# Exploring a minibinder's interface with heme oxygenase

The surface this binder covers, on heme oxygenase from Bradyrhizobium, is mostly helical. It mixes aromatic and aliphatic side chains with glycines, which leave the backbone within reach, and it also takes in several charged residues and a short, positively charged stretch of loop.

Target sequence: MLVGASDVTRHVGRSSSGLRERLRDATSDAHRELDAQLSAFDLTGVSGYRRFLHASAGALLPLEAALADAGVDGIFPDWPERSRSAAIATDLDRLGASAAAMVSVPPLTRSGVFGTMYVLEGSRLGAKFLLKTVADAADPRIGAATLYLRHGTGKRLWQNFLSKLESEVCDEIEVIAAARIAFAAFEQAADRA

Starting binder, 80 residues: MEKDVDEMSIEELVEEFASGKPSAERQKEIKEAFRRKSKNEGILSVISEEYIEKITKGKSEEEKIEIEDALEAIVWYLDN

Computed backbone of the complex, before any changes:
Amino acid sequence: MLVGASDVTRHVGRSSSGLRERLRDATSDAHRELDAQLSAFDLTGVSGYRRFLHASAGALLPLEAALADAGVDGIFPDWPERSRSAAIATDLDRLGASAAAMVSVPPLTRSGVFGTMYVLEGSRLGAKFLLKTVADAADPRIGAATLYLRHGTGKRLWQNFLSKLESEVCDEIEVIAAARIAFAAFEQAADRA
Amino acid sequence: MEKDVDEMSIEELVEEFASGKPSAERQKEIKEAFRRKSKNEGILSVISEEYIEKITKGKSEEEKIEIEDALEAIVWYLDN
Repeated sequence: MLVGASDVTRHVGRSSSGLRERLRDATSDAHRELDAQLSAFDLTGVSGYRRFLHASAGALLPLEAALADAGVDGIFPDWPERSRSAAIATDLDRLGASAAAMVSVPPLTRSGVFGTMYVLEGSRLGAKFLLKTVADAADPRIGAATLYLRHGTGKRLWQNFLSKLESEVCDEIEVIAAARIAFAAFEQAADRA
Repeated sequence: MEKDVDEMSIEELVEEFASGKPSAERQKEIKEAFRRKSKNEGILSVISEEYIEKITKGKSEEEKIEIEDALEAIVWYLDN
């Protein structure tokens, strides 16, 4: 049955493609490019890790502000459990970092909230691949500044987001556009670091 | 002695990643093995509710969450 077998059960050939899958396909290039940029940071050294967090905050903070301005807490009642602005700010303070230079982010429509959340919640999943490197870093200052990367562990935040995304009536064009803008915000922030 | 990632099933790879035990280097090997399997076998088309129930059977609720999160993180990483 499994991947080693020829039979696939979740998306058998002509299974309906959901908005998640179309969103993933529409943003795959931006995602790959961002991953390449983020891989350039040396997370095993304090300087590289500080720069990584500083760059990440440069996108996260304005994106979360745009979400708040769009009324995200009315759309996702669990928004206070998802917001990471305080966590990354605390990590940066622990590392003695200056204030992040924020990228510019346009206002969001309601459908745009879902596209933006896709990128932010996806970044939480991506953090799992970084956390071992950061937690095992020799400099204890790095391991002491992991509130951002550990945020939301042990909770079903991604699964609950997907359930909401699939159940809501959204303008798919606006969802994809907002997701691309969110990826671009992280790319721009990484370029400035 | 660590098993060769290319000799491991998807289930074994997911469970090892979810355990949190692999070194950073081992995690890279696991995700590259997933990339190879996805390219050749369409891993994103494998994940189903029945499949998830099968690989999490008999596990604690905490373990189930970690396995599901690991699987979703791997899928997120394999963005092509």

The binder's fifth helix supplies most of the starting interface, meeting the target from Arg156 in the loop to His31 in a helix. Its first two helices lie near the target's Phe129, Lys132 and Thr133.

All structures and binding outcomes here come from computation, and none has been measured. Each design is made from the best design so far and compared with it.

## 1. D69T and A73V

Do D69T and A73V together favour binding or disfavour it?

Prediction: They disfavour it.

In the fifth helix, the binder's Asp69 rests against target Lys128 and hydrogen-bonds to Gln159. Thr69 loses that bond and only grazes the surface. Val73 keeps alanine's contact with target Leu125 but trades Lys128 for Phe129. The missing bond may matter, as may putting two beta-branched residues into a helix, but neither edit can be blamed alone. Both are dropped.

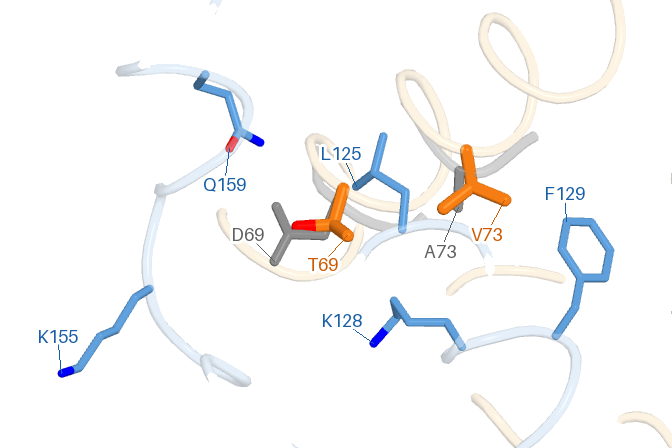
D69T and A73V near target Leu125, Lys128, Phe129 and Gln159, with old side chains in gray, new ones in orange and target residues in blue. These views use one predicted model apiece and draw its polar contacts as dashes; the text follows the consensus of the predictions, so the two can differ.

## 2. I43K and V46T

How would I43K and V46T change the binder's engagement with the target?

Prediction: They weaken it.

Neither Ile43 nor Val46, in the binder's third helix, has a lasting contact with the target. Lys43 has none either, Thr46 just brushes target Glu21, and the binder's Asp69 gains contact with target Leu125. These contacts do not explain the decline, though swapping hydrophobic residues for polar ones might unsettle the binder's own packing. The starting design stays.

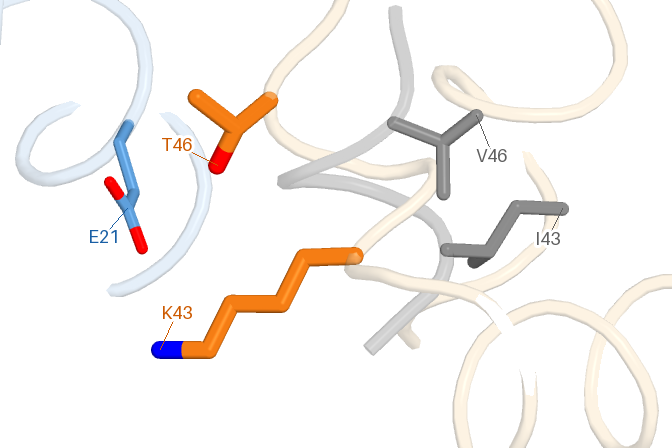
I43K and V46T near target Glu21, with the old binder overlaid on the new pose.

## 3. W76D

Is W76D a worry for binding, or nothing to fear?

Prediction: A worry, as binding is expected to worsen greatly.

Trp76, late in the binder's fifth helix, nestles among the target's His31, Tyr118, Gly122, Leu125, Trp158 and Phe183. It also hydrogen-bonds to His31 and the backbone of Gly122. With Asp76, the binder can no longer be placed reliably on the target. A short, charged side chain is probably a poor match for this largely nonpolar pocket, and tryptophan is retained.

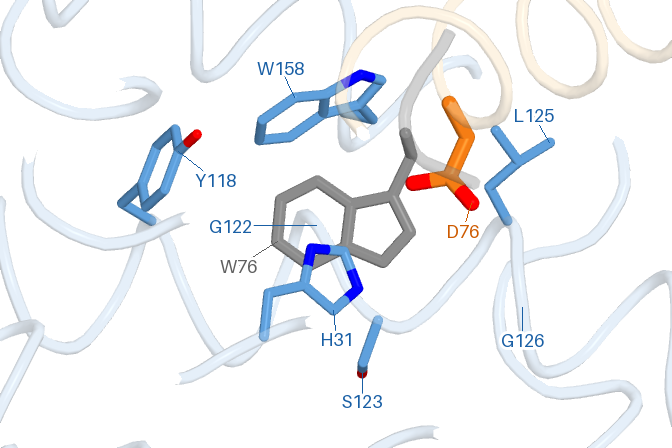
W76D with target residues including His31, Tyr118, Gly122, Leu125 and Trp158.

## 4. F17M and K21T

What is the best estimate: do F17M and K21T strengthen, weaken or preserve binding?

Prediction: They weaken it, by this estimate.

In the binder's first helix, Met17 touches target Phe129 as Phe17 does, while loop position 21 skims target Lys132 either way. The pose shifts, however. The binder's Glu72 and Trp76 lose contact with target Leu125, even as its Asp69 gains a salt bridge to target Lys128. Flexible methionine may position the binder less well than an aromatic ring, although the paired edit leaves that uncertain. Neither edit is kept.

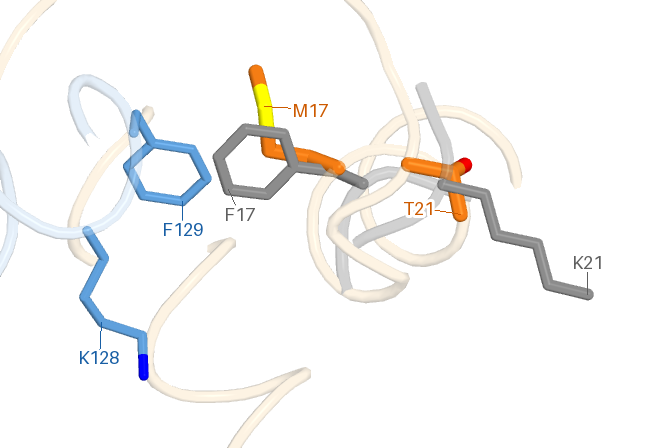
F17M and K21T with target Lys128 and Phe129.

## 5. S45Q

For the S45Q variant, in which direction does binding move, if any?

Prediction: There is no clear change in either direction.

Position 45, in the binder's third helix, makes no sustained contact with the target as serine or as glutamine. Exchanging polar side chains here plausibly leaves the interface little to respond to. The edit is not carried forward.

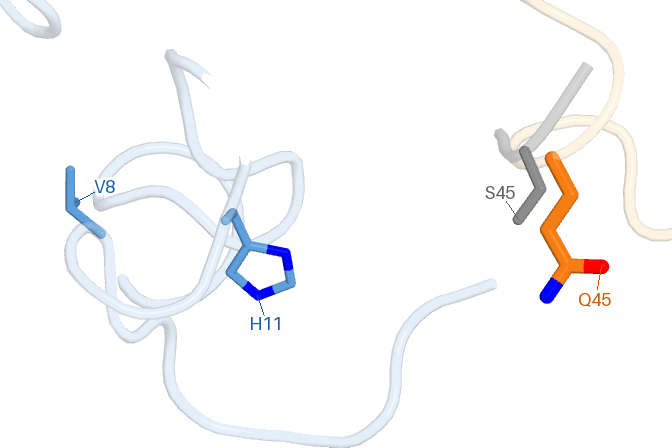
S45Q with target Val8 and His11.

## 6. Q27K

Does Q27K favour binding or disfavour it?

Prediction: Neither, it seems.

Gln27, in the binder's second helix, leans on target Lys132, whereas Lys27 finds no regular partner. As the pose adjusts, the binder's Asp69 forms a salt bridge with target Lys128 and its Tyr77 reaches target His31. Against that, its Ala73 leaves target Leu125 and its Asp79 approaches the like-charged target Asp25. The gains and losses may roughly cancel, and Gln27 stays.

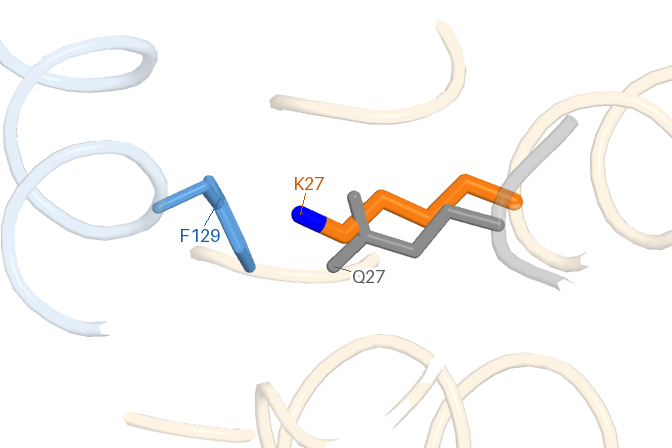
Q27K near target Phe129, with the old binder overlaid on the new pose.

## 7. E72I

How would E72I change the binder's engagement with the target?

Prediction: It weakens engagement.

Glu72, in the binder's fifth helix, forms a salt bridge with target Arg20, hydrogen-bonds to Trp158, and lies against Leu125 and Trp158. Isoleucine keeps the packing and adds target Val12 and Gln159, but cannot make the polar interactions. The pose also moves, costing the binder's Trp76 its hydrogen bonds. Extra packing apparently does not replace glutamate's polar anchoring, so the edit is set aside.

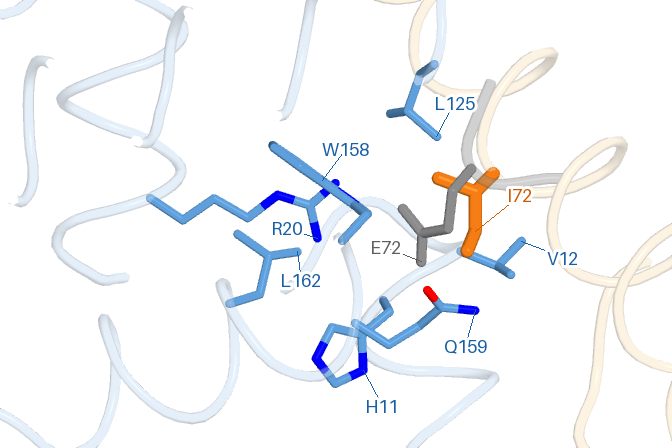
E72I with target residues including Val12, Arg20, Leu125, Trp158 and Gln159.

## 8. A24E

Should A24E raise concerns about binding, or can we rest easy?

Prediction: Concern is warranted, as modelled binding is far worse.

Ala24, in the binder's second helix, sits against target Thr133. Glu24 holds no stable contact, the binder shifts, and its Gln27 comes away from target Lys132. One reasonable reading is that this close approach has room for a methyl group but not for a longer, charged side chain. Alanine remains.

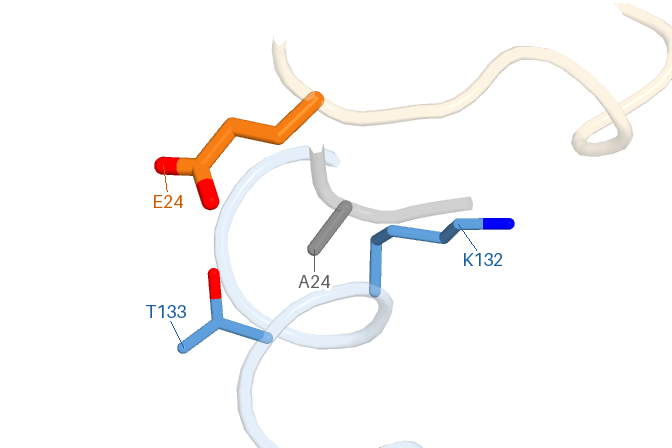
A24E with target Lys132 and Thr133.

## 9. W76A

At a best estimate, does W76A strengthen, weaken or preserve binding?

Prediction: It weakens binding greatly.

Alanine removes the binder's ring system from the pocket lined by target Tyr118, Leu125 and Trp158, along with the hydrogen bonds to His31 and Gly122. As with aspartate, no dependable bound arrangement emerges. Because alanine is neutral and suits helices, the shared problem is probably the loss of tryptophan itself, more than any added charge. The starting design is still the best so far.

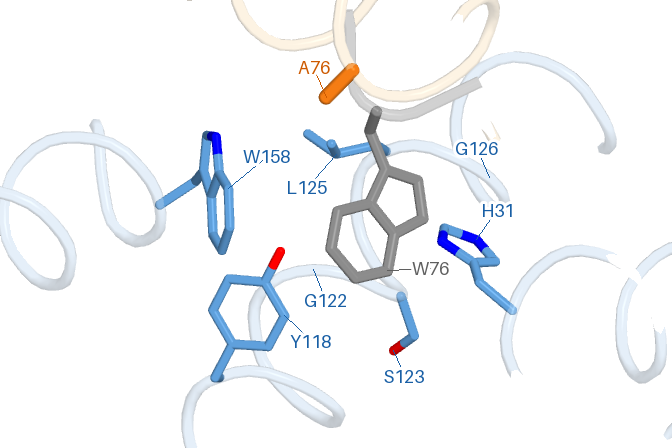
W76A with target residues including His31, Tyr118, Gly122, Leu125 and Trp158.

## 10. I47L and E68Y

With I47L and E68Y, which way does binding move, if at all?

Prediction: Downward, as binding deteriorates.

Position 47, in the binder's third helix, has no persistent target contact before or after. In its fifth helix, Glu68 forms a salt bridge with target Arg156, while Tyr68 only glances off Arg156 and Gln159. The pose shifts, and other losses include the bridge from binder Glu61 to Arg156 and the hydrogen bond from binder Trp76 to target His31. Lost charge pairing is a likely contributor, though I47L could act through the fold. Both edits are discarded.

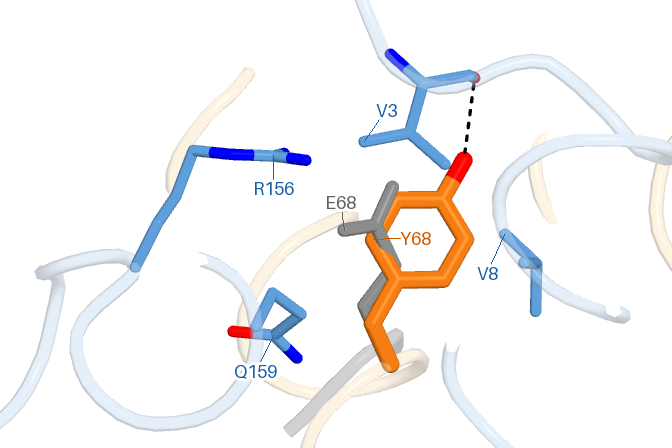
E68Y with target Val3, Val8, Arg156 and Gln159.

## 11. Y77N

Does Y77N favour binding or disfavour it?

Prediction: It favours binding, by a large margin.

Near the end of the binder's fifth helix, both Tyr77 and Asn77 touch target Phe129. The differences appear elsewhere: the binder's Ile74 now meets Phe129 too, its Leu44 meets target Glu21, and its Asn80 meets target Asp35. Its Glu61 loses the salt bridge to target Arg156.

The smaller side chain may let the helix settle more snugly around Phe129, although the contacts only partly explain so large a gain. This becomes the best design so far, and Y77N is carried forward.

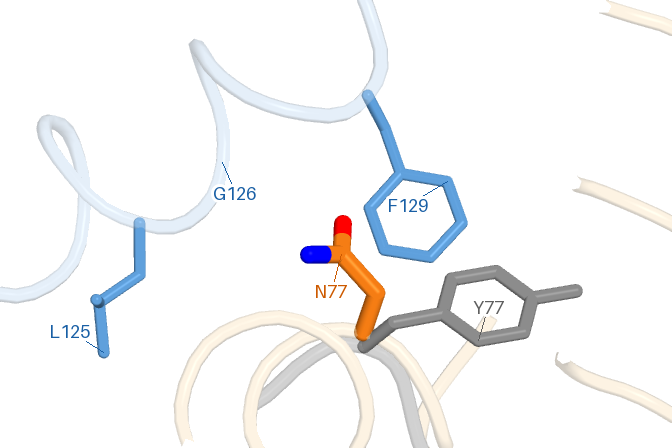
Y77N with target Leu125, Gly126 and Phe129.

## 12. A73Y and W76T

How would adding A73Y and W76T change engagement with the target?

Prediction: They weaken it sharply.

The binder's Ala73 touches target Leu125 and Lys128, while Tyr73 spreads across Leu125, Gly126 and Phe129. Thr76 gives up tryptophan's pocket and hydrogen bonds, touching target Arg24 in a shifted pose. The edits are not separated here, but the earlier replacements of Trp76 suggest that its loss is the main cost, and a new ring one turn away does not compensate. The design with Y77N alone stays ahead.

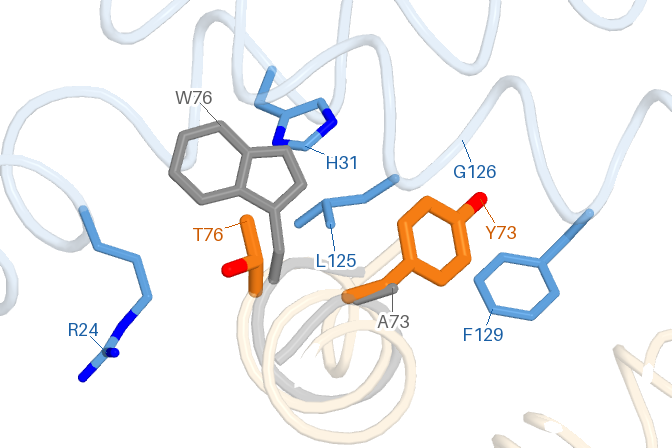
A73Y and W76T near target Arg24, His31, Leu125, Gly126 and Phe129, with the old binder overlaid on the new pose.

## 13. E68A and D69L

Are E68A and D69L safe for binding, or a reason to worry?

Prediction: A reason to worry, as binding is expected to worsen.

In the binder's fifth helix, Ala68 loses the salt bridge to target Arg156. Leu69 still rests on target Lys128, but its side chain cannot hydrogen-bond to Gln159. The binder's Ile65 also leaves target Gly154, while its Asn77 gains a hydrogen bond to the backbone of target Leu125. Taken together, the edits suggest that the loop and its surroundings prefer polar partners. Neither is adopted.

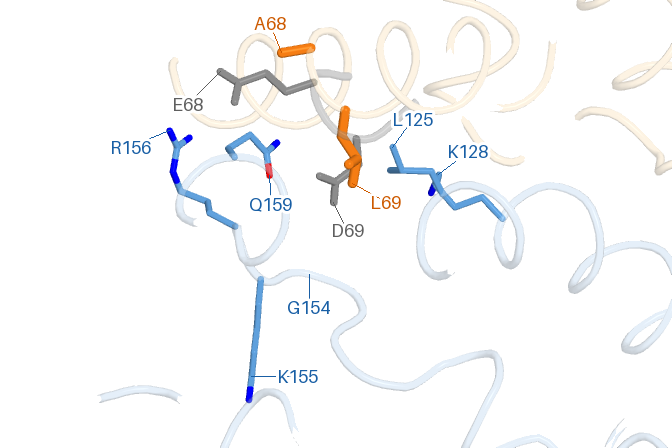
E68A and D69L with target residues including Lys128, Gly154, Arg156 and Gln159.

## 14. L44E and D69N

By the best estimate, do L44E and D69N strengthen, weaken or preserve binding?

Prediction: They strengthen it.

The binder's Asn69 gives up aspartate's packing against target Lys128, keeps the hydrogen bond to Gln159, and adds another to the backbone of Lys155. Unlike a carboxylate, its amide can donate hydrogen bonds as well as accept them, which may suit this loop. The bridge between binder Glu61 and target Arg156 also returns.

In the binder's third helix, Glu44 replaces leucine's contact with target Glu21 by bringing like charges together, which looks unhelpful. D69N is therefore the more obvious explanation, but no design isolates it. Both edits join Y77N in the best design so far.

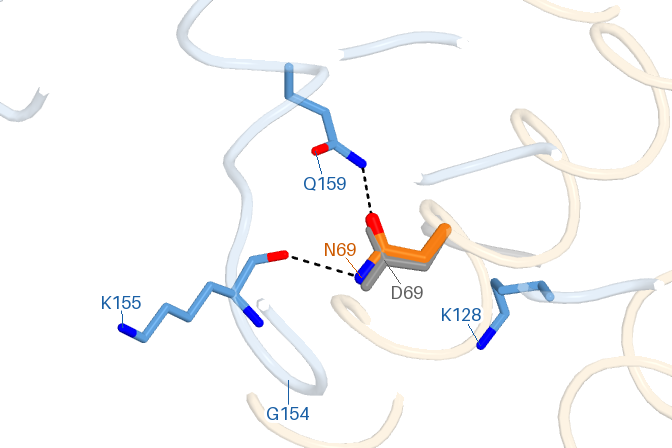
D69N with target Lys128, Gly154, Lys155 and Gln159.

## 15. K21Q

For the K21Q variant, what is the direction of any change in binding?

Prediction: Binding stays about level.

Whether lysine or glutamine, this binder loop residue makes only slight contact with target Lys132. Removing a positive charge near another might seem useful, but the two probably interact too little for it to matter. Lys21 is kept.

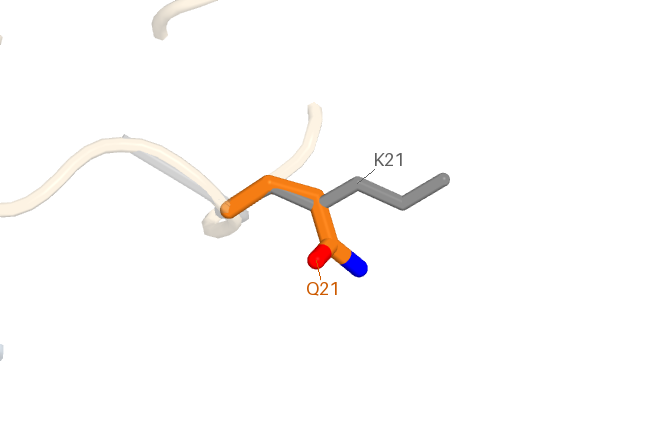
K21Q, with no target residue close enough to be drawn.

## What this target wants from a binder

The best design overall is design 14, which carries L44E, D69N and Y77N. It is predicted to bind far better than the starting design, and its interface is modelled with confidence.

Final sequence: MEKDVDEMSIEELVEEFASGKPSAERQKEIKEAFRRKSKNEGIESVISEEYIEKITKGKSEEEKIEIENALEAIVWNLDN

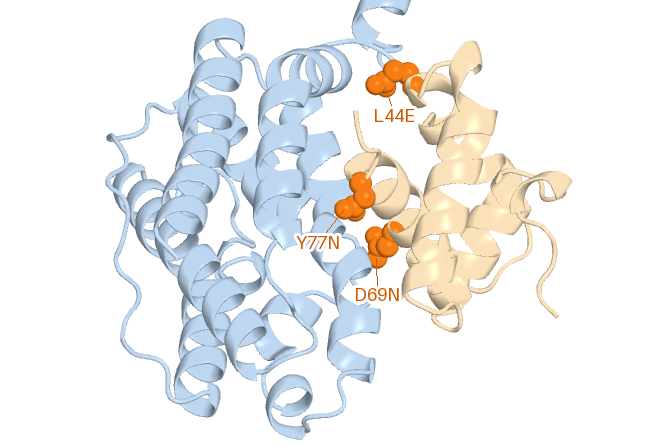
The whole final complex, with the target in pale blue, the binder in pale orange and the side chains that differ from the start as orange spheres.

The predictions favour an interface carried by the binder's fifth helix, with Trp76 filling the target pocket around His31, Tyr118, Gly122 and Trp158. Along that helix they favour polar partners: Glu72 for target Arg20 and Trp158, and, on the evidence of paired edits, Glu68 for target Arg156 and Asn69 for target Gln159 and the Lys155 backbone.

Around target Phe129, the favoured binder has asparagine in place of tyrosine at position 77, with Phe17 and Ile74 supplying nonpolar contact. It also keeps small alanines at positions 24 and 73, although positions 17 and 73 are only varied alongside other edits.

Above all, the predictions argue against replacing Trp76 with a small residue or putting glutamate at position 24. They also discourage trading the fifth helix's salt bridges and hydrogen bonds for hydrophobic contact alone.